# Minibinder mutations against a bacterial phasin family protein

The target is a phasin family protein from bacteria.

Target sequence: MLQRNMEPVILHRNKIPNLPSSKEITMVVDLFSKALETPKTLPQPLVKANKLFVENMEKLLVLQMNSLKSYLDIGLNQMRAAAEITDLQSLQDFYKRQAEIAQTVQQKLMSDAKVMSEMATRFKTEMDGLTKATLEDVLPKAA

Starting binder sequence: MISDKELKKEIVKFKDRIVDDFDIVVEYSSSGDIDDLEIAFEAKINLMINYRIYKILIVELRKRERERERERE

Predicted structure:
């Protein structure tokens, strides 16, 4: 029984929060084995859940891909500008532009972080609502 | 073997984990540190795993309700 509380980031892979335990996996394997004996048709609430999940993952990935493209374009343009430095004036212009770009990149990083945080808040609200509705519809009141 | 009450608790637990995984992805994806990006990547994988478990639990819950409805008819 070693190192449940390992602190170095390099050793954190086994400690990432929310990995299912072996006990939970055993429960799921038992349930999945039983599911092989039933029809494979997805219930309507699960079709809705899949749509919601895919829509949120797509929004997040599209934002991340668009931001990556923007950073790569900036980097490529700056490499091209560096290759064209021929005198002291063009060196000074390049340096000034580097400072302006660093400020713009910083602002974009903060804006992207805010947008992603808003996505996470909406995702929580949607998942909470879906789960509440699913539990209320499926389990009738005892009495 | 798992009771209906325990099944509902597991469903809520895995919903909470899915939401937390999404928060981890958001928190660690904007870092310039490669180690943080690894954490975000692994959280994306955990998100997919926990979502599949969530679905399996819901399938079991729906199966139990269907069985109860047949007994009432």
């Amino acid at each position: 029984m070693l190192q449940r509380n390992m602190e170095p980031v390099i050793l954190h892979r086994n400690k990432i929060p929310n990995l299912p335990s072996s006990k939970e996996i055993t429960m799921v394997v038992d349930l999945f084995s039983k599911a092989l004996e039933t029809p494979k048709t997805l219930p309507q609430p699960l079709v809705k859940a899949n749509k919601l999940f895919v829509e949120n993952m797509e929004k997040l990935l599209v934002l991340q891909m668009n931001s990556l493209k923007s950073y790569l374009d900036i980097g490529l343009n700056q490499m091209r500008a560096a290759a064209e430095i021929t005198d002291l004036q063009s060196l000074q212009d390049f340096y000034k532009r580097q400072a302006e770009i660093a400020q713009t990149v910083q602002q974009k990083l903060m804006s992207d972080a805010k947008v992603m945080s808003e996505m996470a808040t909406r995702f929580k609200t949607e998942m909470d609502g879906l789960t509440k509705a699913t539990l209320e519809d499926v389990l009738p009141k005892a009495a | 073997m798992i009771s209906d009450k325990e099944l509902k608790k597991e469903i809520v637990k895995f919903k909470d984990r899915i939401v937390d995984d999404f928060d981890i992805v958001v928190e660690y994806s904007s870092s310039g540190d490669i180690d943080d990006l690894e954490i975000a990547f692994e959280a994306k994988i955990n998100l997919m795993i926990n979502y599949r478990i969530y679905k399996i639990l819901i399938v079991e819950l729906r199966k139990r309700e269907r069985e109860r409805e047949r007994e009432r008819e």

All structures and binding effects described here are computational predictions, not measurements.

## Step 1: Ile53Thr + Tyr54Arg

With Ile53Thr + Tyr54Arg in place, the binder is predicted to fall far short of the starting design, which remains the reference. In the binder's second helix, Ile53 rests against target Pro20 and Val28, while Tyr54 lies on target Met127 and hydrogen-bonds to Thr131. The mutant cannot be docked reliably. Putting polar and charged groups against these largely nonpolar surfaces is a plausible cause.

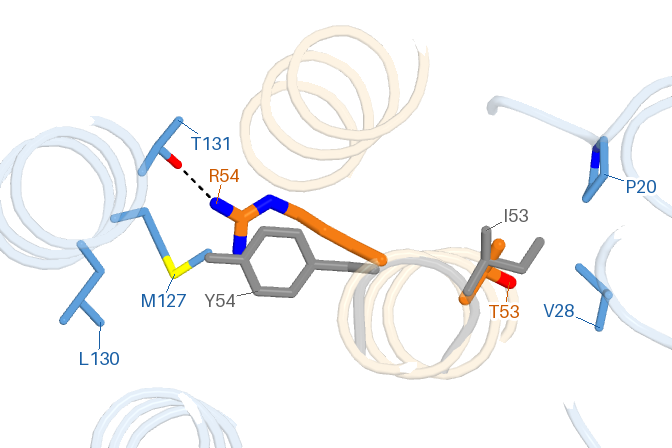
Ile53Thr + Tyr54Arg near target Pro20, Val28, Met127 and Thr131, with old side chains gray, new ones orange and target residues blue. Throughout, dashed lines are the polar contacts of just the one model drawn; the discussion ignores those that don't recur across predictions.

## Step 2: Asp23Ala + Leu47Ala

Swapped into the reference, Asp23Ala + Leu47Ala impairs predicted binding. Asp23, in the first helix, only grazes target Ala120. Leu47 spans target Phe53 and Met57, whereas alanine reaches just Phe53. Reduced hydrophobic burial may be responsible, though the two mutations are not separated.

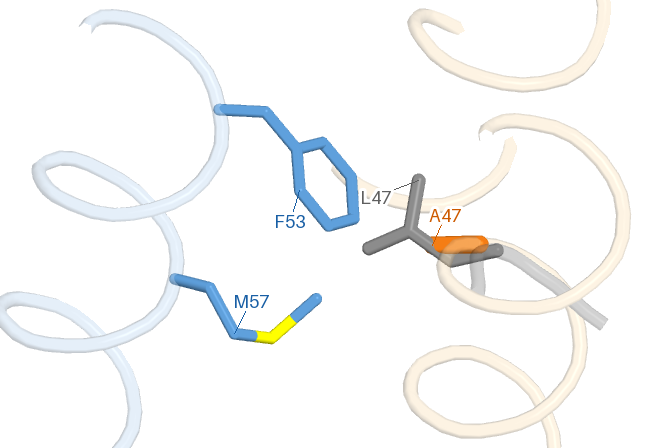
Leu47Ala beside target Phe53 and Met57.

## Step 3: Glu42Met + Tyr54Lys

Glu42Met + Tyr54Lys greatly weakens modelled binding. Glu42's contact with target Ile16 and Tyr54's with Met127 and Thr131 give way to an uncertain binding mode. As in step 1, a flexible cation replaces the aromatic ring, which suggests that Tyr54 matters, although it never changes alone.

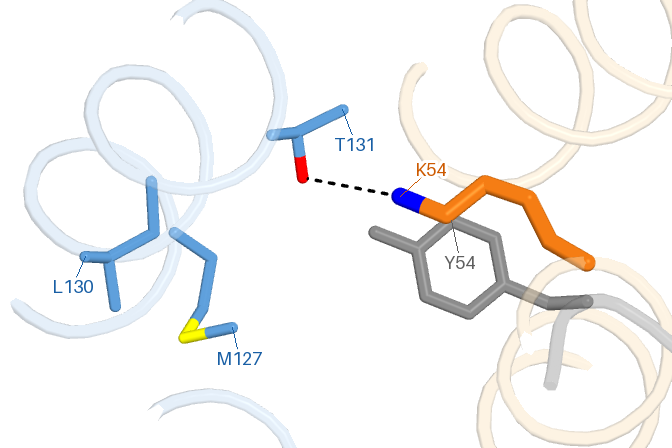
Tyr54Lys beside target Met127, Leu130 and Thr131.

## Step 4: Val19Leu + Leu61Phe

If Val19Leu + Leu61Phe is introduced, binding is expected to be poorer. Leu19 adds target Phe123 to valine's partners, Lys124 and Met127. Phe61 meets target Thr134, Leu135 and Val138, where leucine only brushed Leu135. These gains do not explain the decline, though binder Lys55 does lose its hydrogen bond to target Asn50.

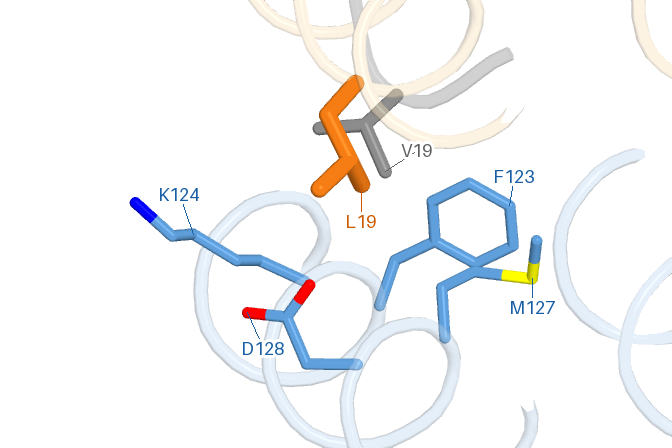
Val19Leu among target Phe123, Lys124, Met127 and Asp128.

## Step 5: Val25Met + Arg62Lys

Following Val25Met + Arg62Lys, the binder is predicted to bind about as strongly as before, and the reference stands. Met25 reaches target Met57. Lys62 settles against target Pro43, Pro45 and Val138 and forms a salt bridge with Asp137, where arginine had no lasting partner. Losses elsewhere, including the hydrogen bond from binder Lys44 to target Gln64, may offset this.

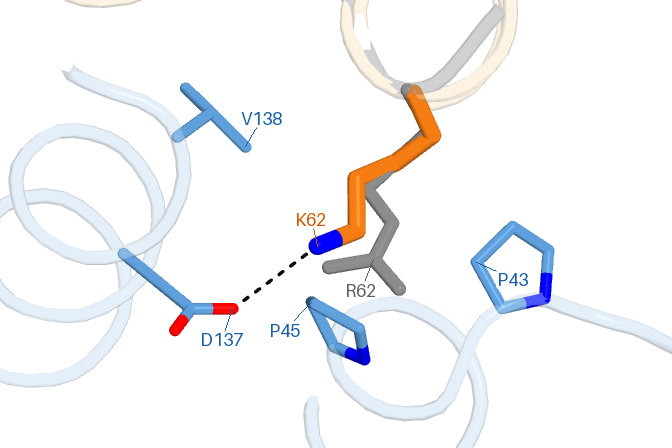
Arg62Lys near target Pro43, Pro45, Asp137 and Val138.

## Step 6: Leu47Ala + Lys63Met

With Leu47Ala + Lys63Met in place, the binder appears in the model to underperform the reference. Met63 lies against target Ala35 and Thr38, in place of lysine's glancing contacts, but Ala47 again falls short of target Met57. Two declines with different partner mutations suggest that alanine is too small here.

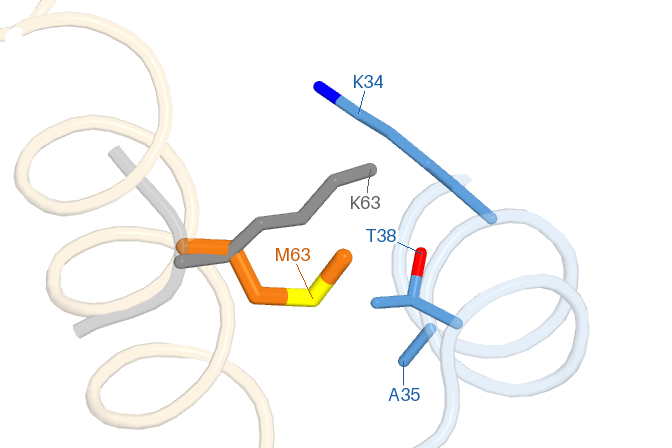
Lys63Met beside target Lys34, Ala35 and Thr38.

## Step 7: Asp20Phe + Asn46Met

Introduced into the reference, Asp20Phe + Asn46Met impairs computed binding. Both original residues hold a target loop: Asp20 hydrogen-bonds to Asn18, and Asn46 bonds to the Pro17 backbone and touches Leu19. Neither replacement engages the target consistently, and binder Asp21 also loses its bond to Asn18. This loop seems to need polar partners.

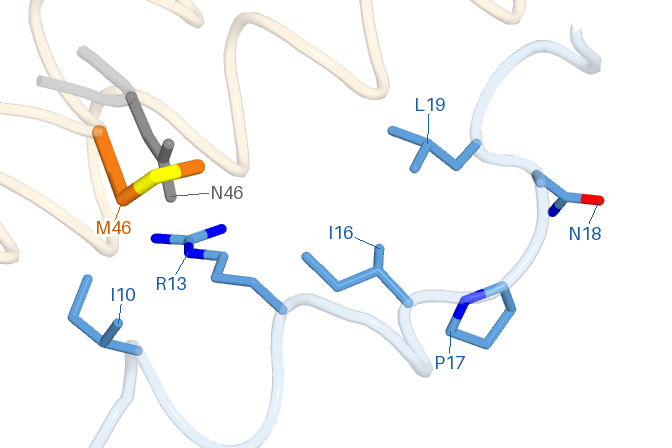
Asn46Met near target Ile16, Pro17, Asn18 and Leu19.

## Step 8: Glu38Gln + Tyr51Ala

Glu38Gln + Tyr51Ala weakens predicted binding. Position 38 makes no lasting target contact in either form. Tyr51 hydrogen-bonds to target Asn50 and the backbone of Ala49 and Asn50, and leans on Phe53. Alanine keeps only the Phe53 contact, making position 51 the likelier source of the loss.

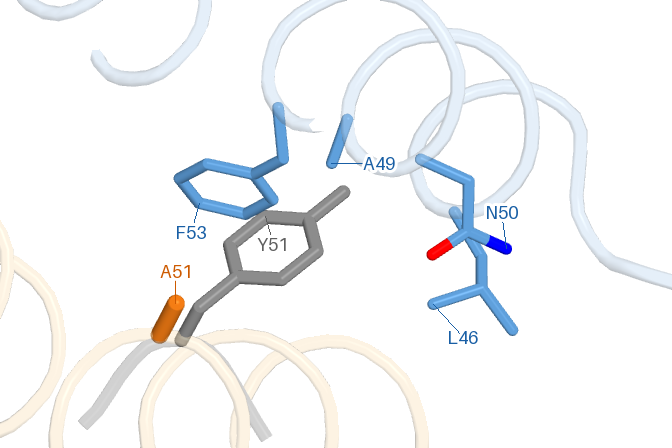
Tyr51Ala beside target Leu46, Ala49, Asn50 and Phe53.

## Step 9: Phe14Leu + Glu38Leu

If Phe14Leu + Glu38Leu is introduced, binding is expected to be much poorer. Phe14 lies against target Glu24, Glu38 has no regular partner, and the mutant finds no dependable placement. The ring may provide a fit that leucine cannot, but its contacts do not explain so large a drop.

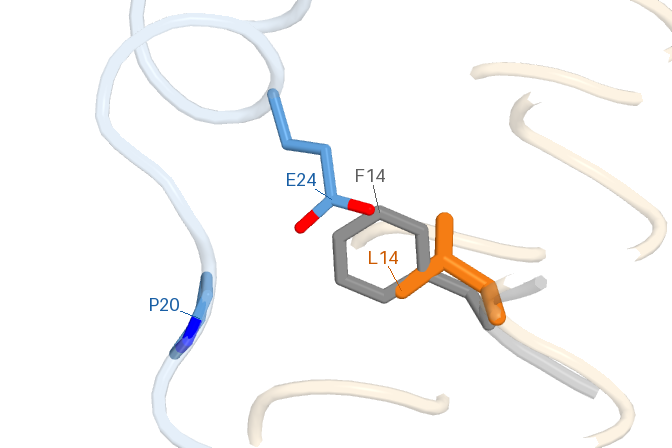
Phe14Leu beside target Pro20 and Glu24.

## Step 10: Tyr51His + Lys55Leu

Following Tyr51His + Lys55Leu, the binder is predicted to bind more strongly, and this design becomes the reference. His51 gives up tyrosine's hydrogen bonds but sits against target Ala49 and Phe53. Leu55 trades lysine's bond to target Asn50 for nonpolar contact with Leu46 and Ala49. Binder Val59 also picks up target Leu46. Better coverage of this hydrophobic helix face probably outweighs the lost bonds, though the credit belongs to the pair.

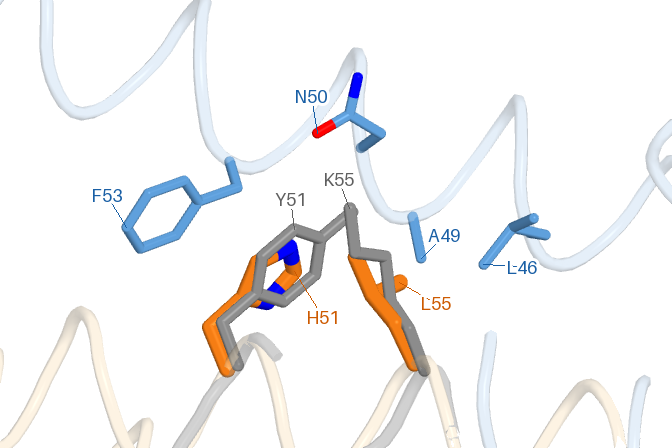
Tyr51His + Lys55Leu along target Leu46, Ala49, Asn50 and Phe53.

## Step 11: Phe22Ile + Val26His

With Phe22Ile + Val26His in place, the binder is predicted to do far worse than the reference. Phe22 nestles among target Leu60, Met119, Ala120 and Phe123, and Val26 meets Met116 and Ala120. No convincing complex emerges for the mutant. Isoleucine may underfill the site, and histidine may be too large and polar for its surroundings.

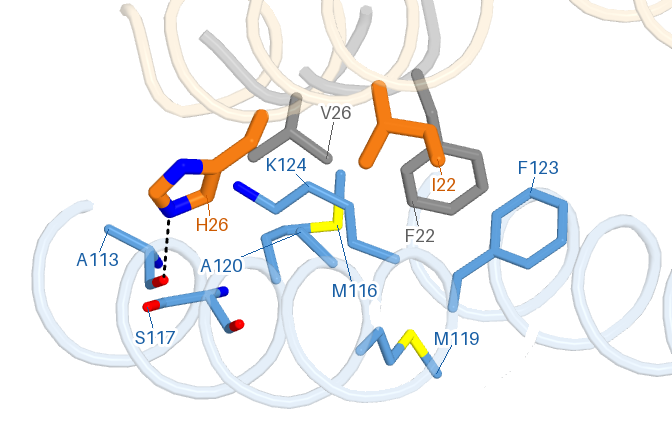
Phe22Ile + Val26His near target Met116, Met119, Ala120 and Phe123.

## Step 12: Glu10Gln + Leu47Ile

Swapped into the reference, Glu10Gln + Leu47Ile barely alters predicted binding and is not kept. Gln10 retains target Met27 and removes a negative charge near target Glu24. Ile47 retains target Phe53 but, like alanine, misses Met57. Side-chain bulk may therefore matter more than that particular contact, unless the charge relief masks a cost.

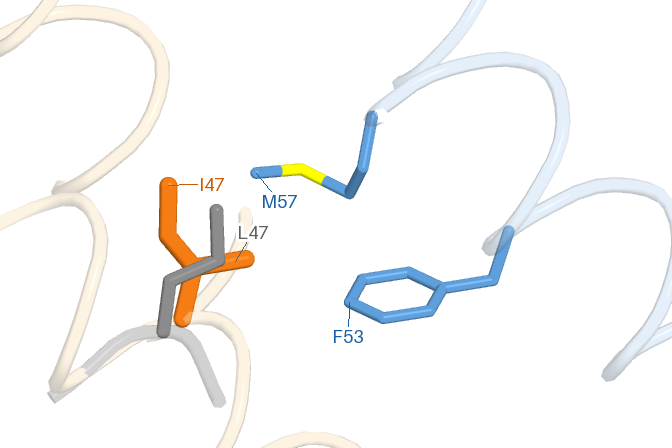
Leu47Ile beside target Phe53 and Met57.

## Step 13: Ile39Val + Ile56Lys

Ile39Val + Ile56Lys leaves modelled binding about unchanged, so the reference stays. Val39 drops isoleucine's faint contacts with target Lys15 and Pro17. Lys56 loses target Leu31 but keeps Val28 and Phe32, probably because its long carbon chain can stand in for isoleucine.

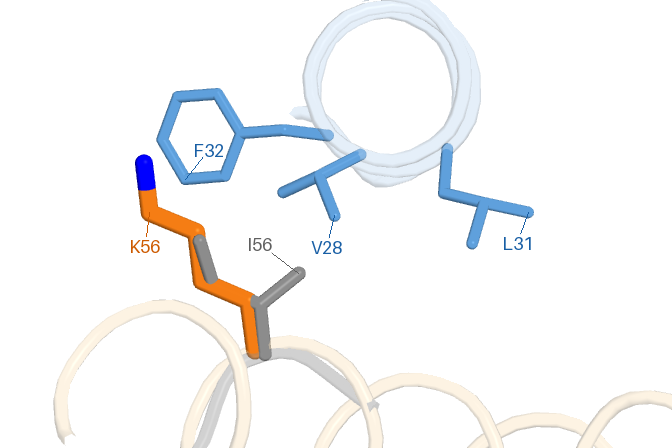
Ile56Lys beside target Val28, Leu31 and Phe32.

## Step 14: Phe22Met + Ile58Arg

If Phe22Met + Ile58Arg is introduced, binding is expected to be far poorer. Met22 keeps target Ala120 and Phe123 but loses Leu60 and Met119. Arg58 exchanges target Pro45 for Leu130 and adds a hydrogen bond to Thr134, bringing charge to a formerly nonpolar position. Together with step 11, this suggests a need for the Phe22 ring, though neither step isolates it.

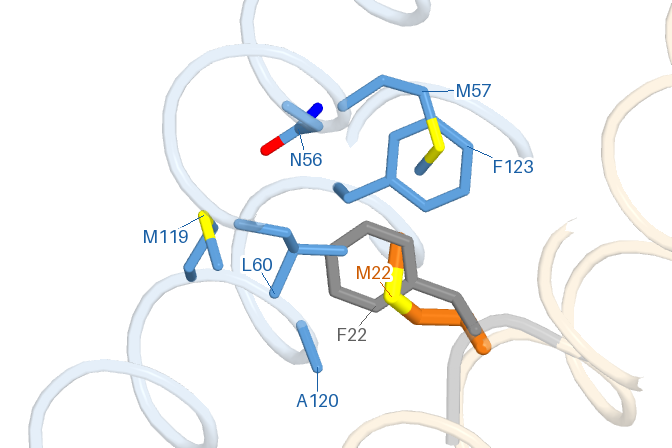
Phe22Met among target Leu60, Met119, Ala120 and Phe123.

## Step 15: Ser29Lys + Ile56Asn

Following Ser29Lys + Ile56Asn, the binder is predicted to bind more weakly. Lys29 touches target Gln64 without serine's hydrogen bond, and binder Lys44 loses its bond there too. Asn56 keeps only target Leu31, giving up Val28 and Phe32, which lysine retained. A short polar side chain probably covers this patch poorly.

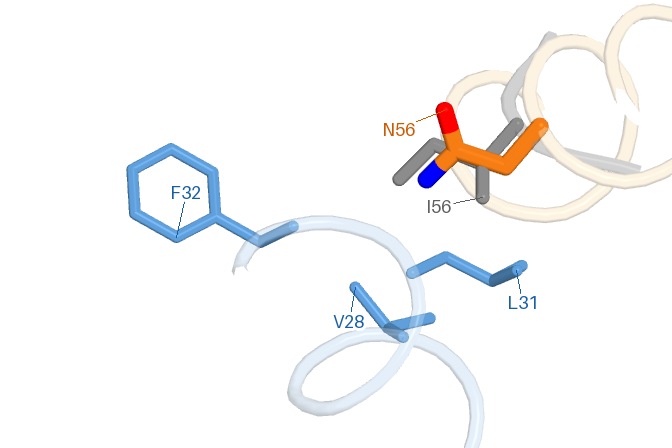
Ile56Asn beside target Val28, Leu31 and Phe32.

## Step 16: Val59Leu + Glu60Ala

With Val59Leu + Glu60Ala in place, the binder appears in the model to outbind the reference and replaces it. Leu59 extends valine's contact with target Leu46 to Ala35 and Pro43. Ala60 still meets target Leu31, without placing a carboxylate against it. Binder Lys63 also comes to rest on target Lys34 and Ala35. Fuller packing and less charge beside a nonpolar surface may both help.

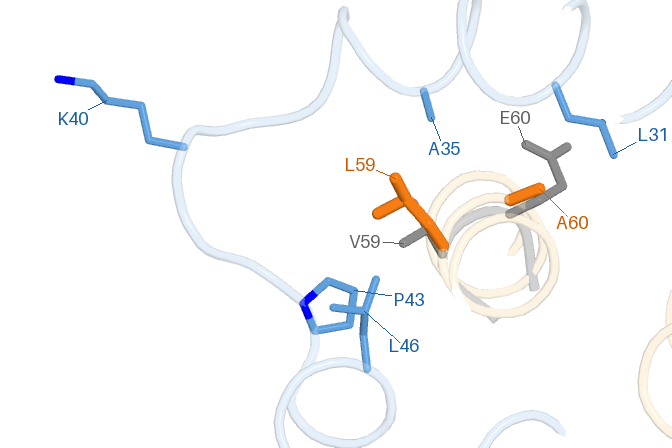
Val59Leu + Glu60Ala near target Leu31, Ala35, Pro43 and Leu46.

## Step 17: Lys15Ser + Ser30Lys

Swapped into the reference, Lys15Ser + Ser30Lys makes little difference to computed binding and is not kept. Ser15 gives up target Met127 and the salt bridge to Asp128 for a hydrogen bond to Thr131. Lys30, in a binder loop, turns serine's light touch into firmer contact with target Ala113 and a hydrogen bond to Ser117. The exchanges may roughly cancel.

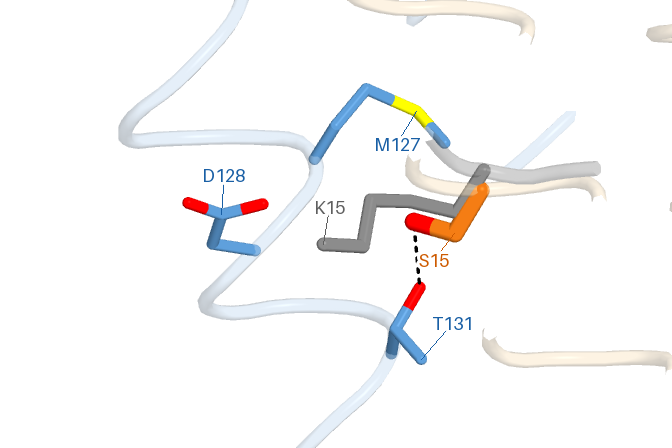
Lys15Ser beside target Met127, Asp128 and Thr131.

## Final design

The best design comes from step 16 and carries Tyr51His + Lys55Leu + Val59Leu + Glu60Ala. Its interface is confidently modelled, and it is predicted to bind far better than the starting design.

Final binder sequence: MISDKELKKEIVKFKDRIVDDFDIVVEYSSSGDIDDLEIAFEAKINLMINHRIYLILILALRKRERERERERE

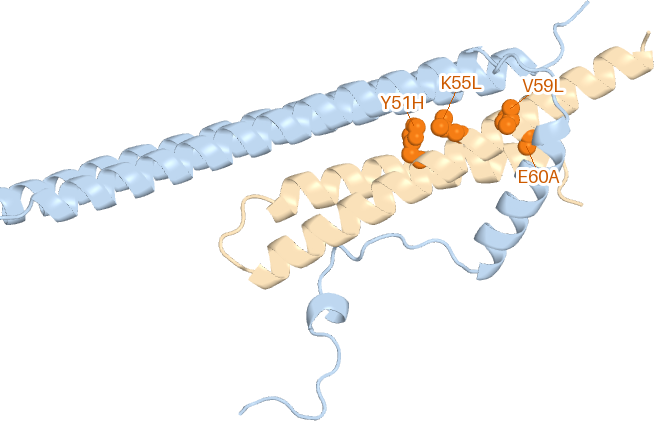
The whole final complex, with the target pale blue, the binder pale orange and side chains that differ from the start as orange spheres.

## What the target wants from a binder

The predictions favor nonpolar coverage of the target's helices: leucines at binder positions 55 and 59 around target Leu46, histidine at 51 against Ala49 and Phe53, and alanine at 60 beside Leu31. Position 47 suits leucine or isoleucine against target Phe53, and position 56 needs enough hydrocarbon to reach Val28 and Phe32.

They also favor keeping binder Phe22 in the site around target Phe123, Tyr54 at Met127 and Thr131 and, less clearly, Phe14 at Glu24. Polar side chains at binder positions 20, 21 and 46 suit the target loop around Asn18.

The changes to avoid are replacing those aromatics, shrinking 47 or 51 to alanine, placing a short polar residue at 56 and making the loop's partners hydrophobic. Extra contacts alone do not ensure better predicted binding. Because every mutation was made in a pair, these single-position preferences remain inferences.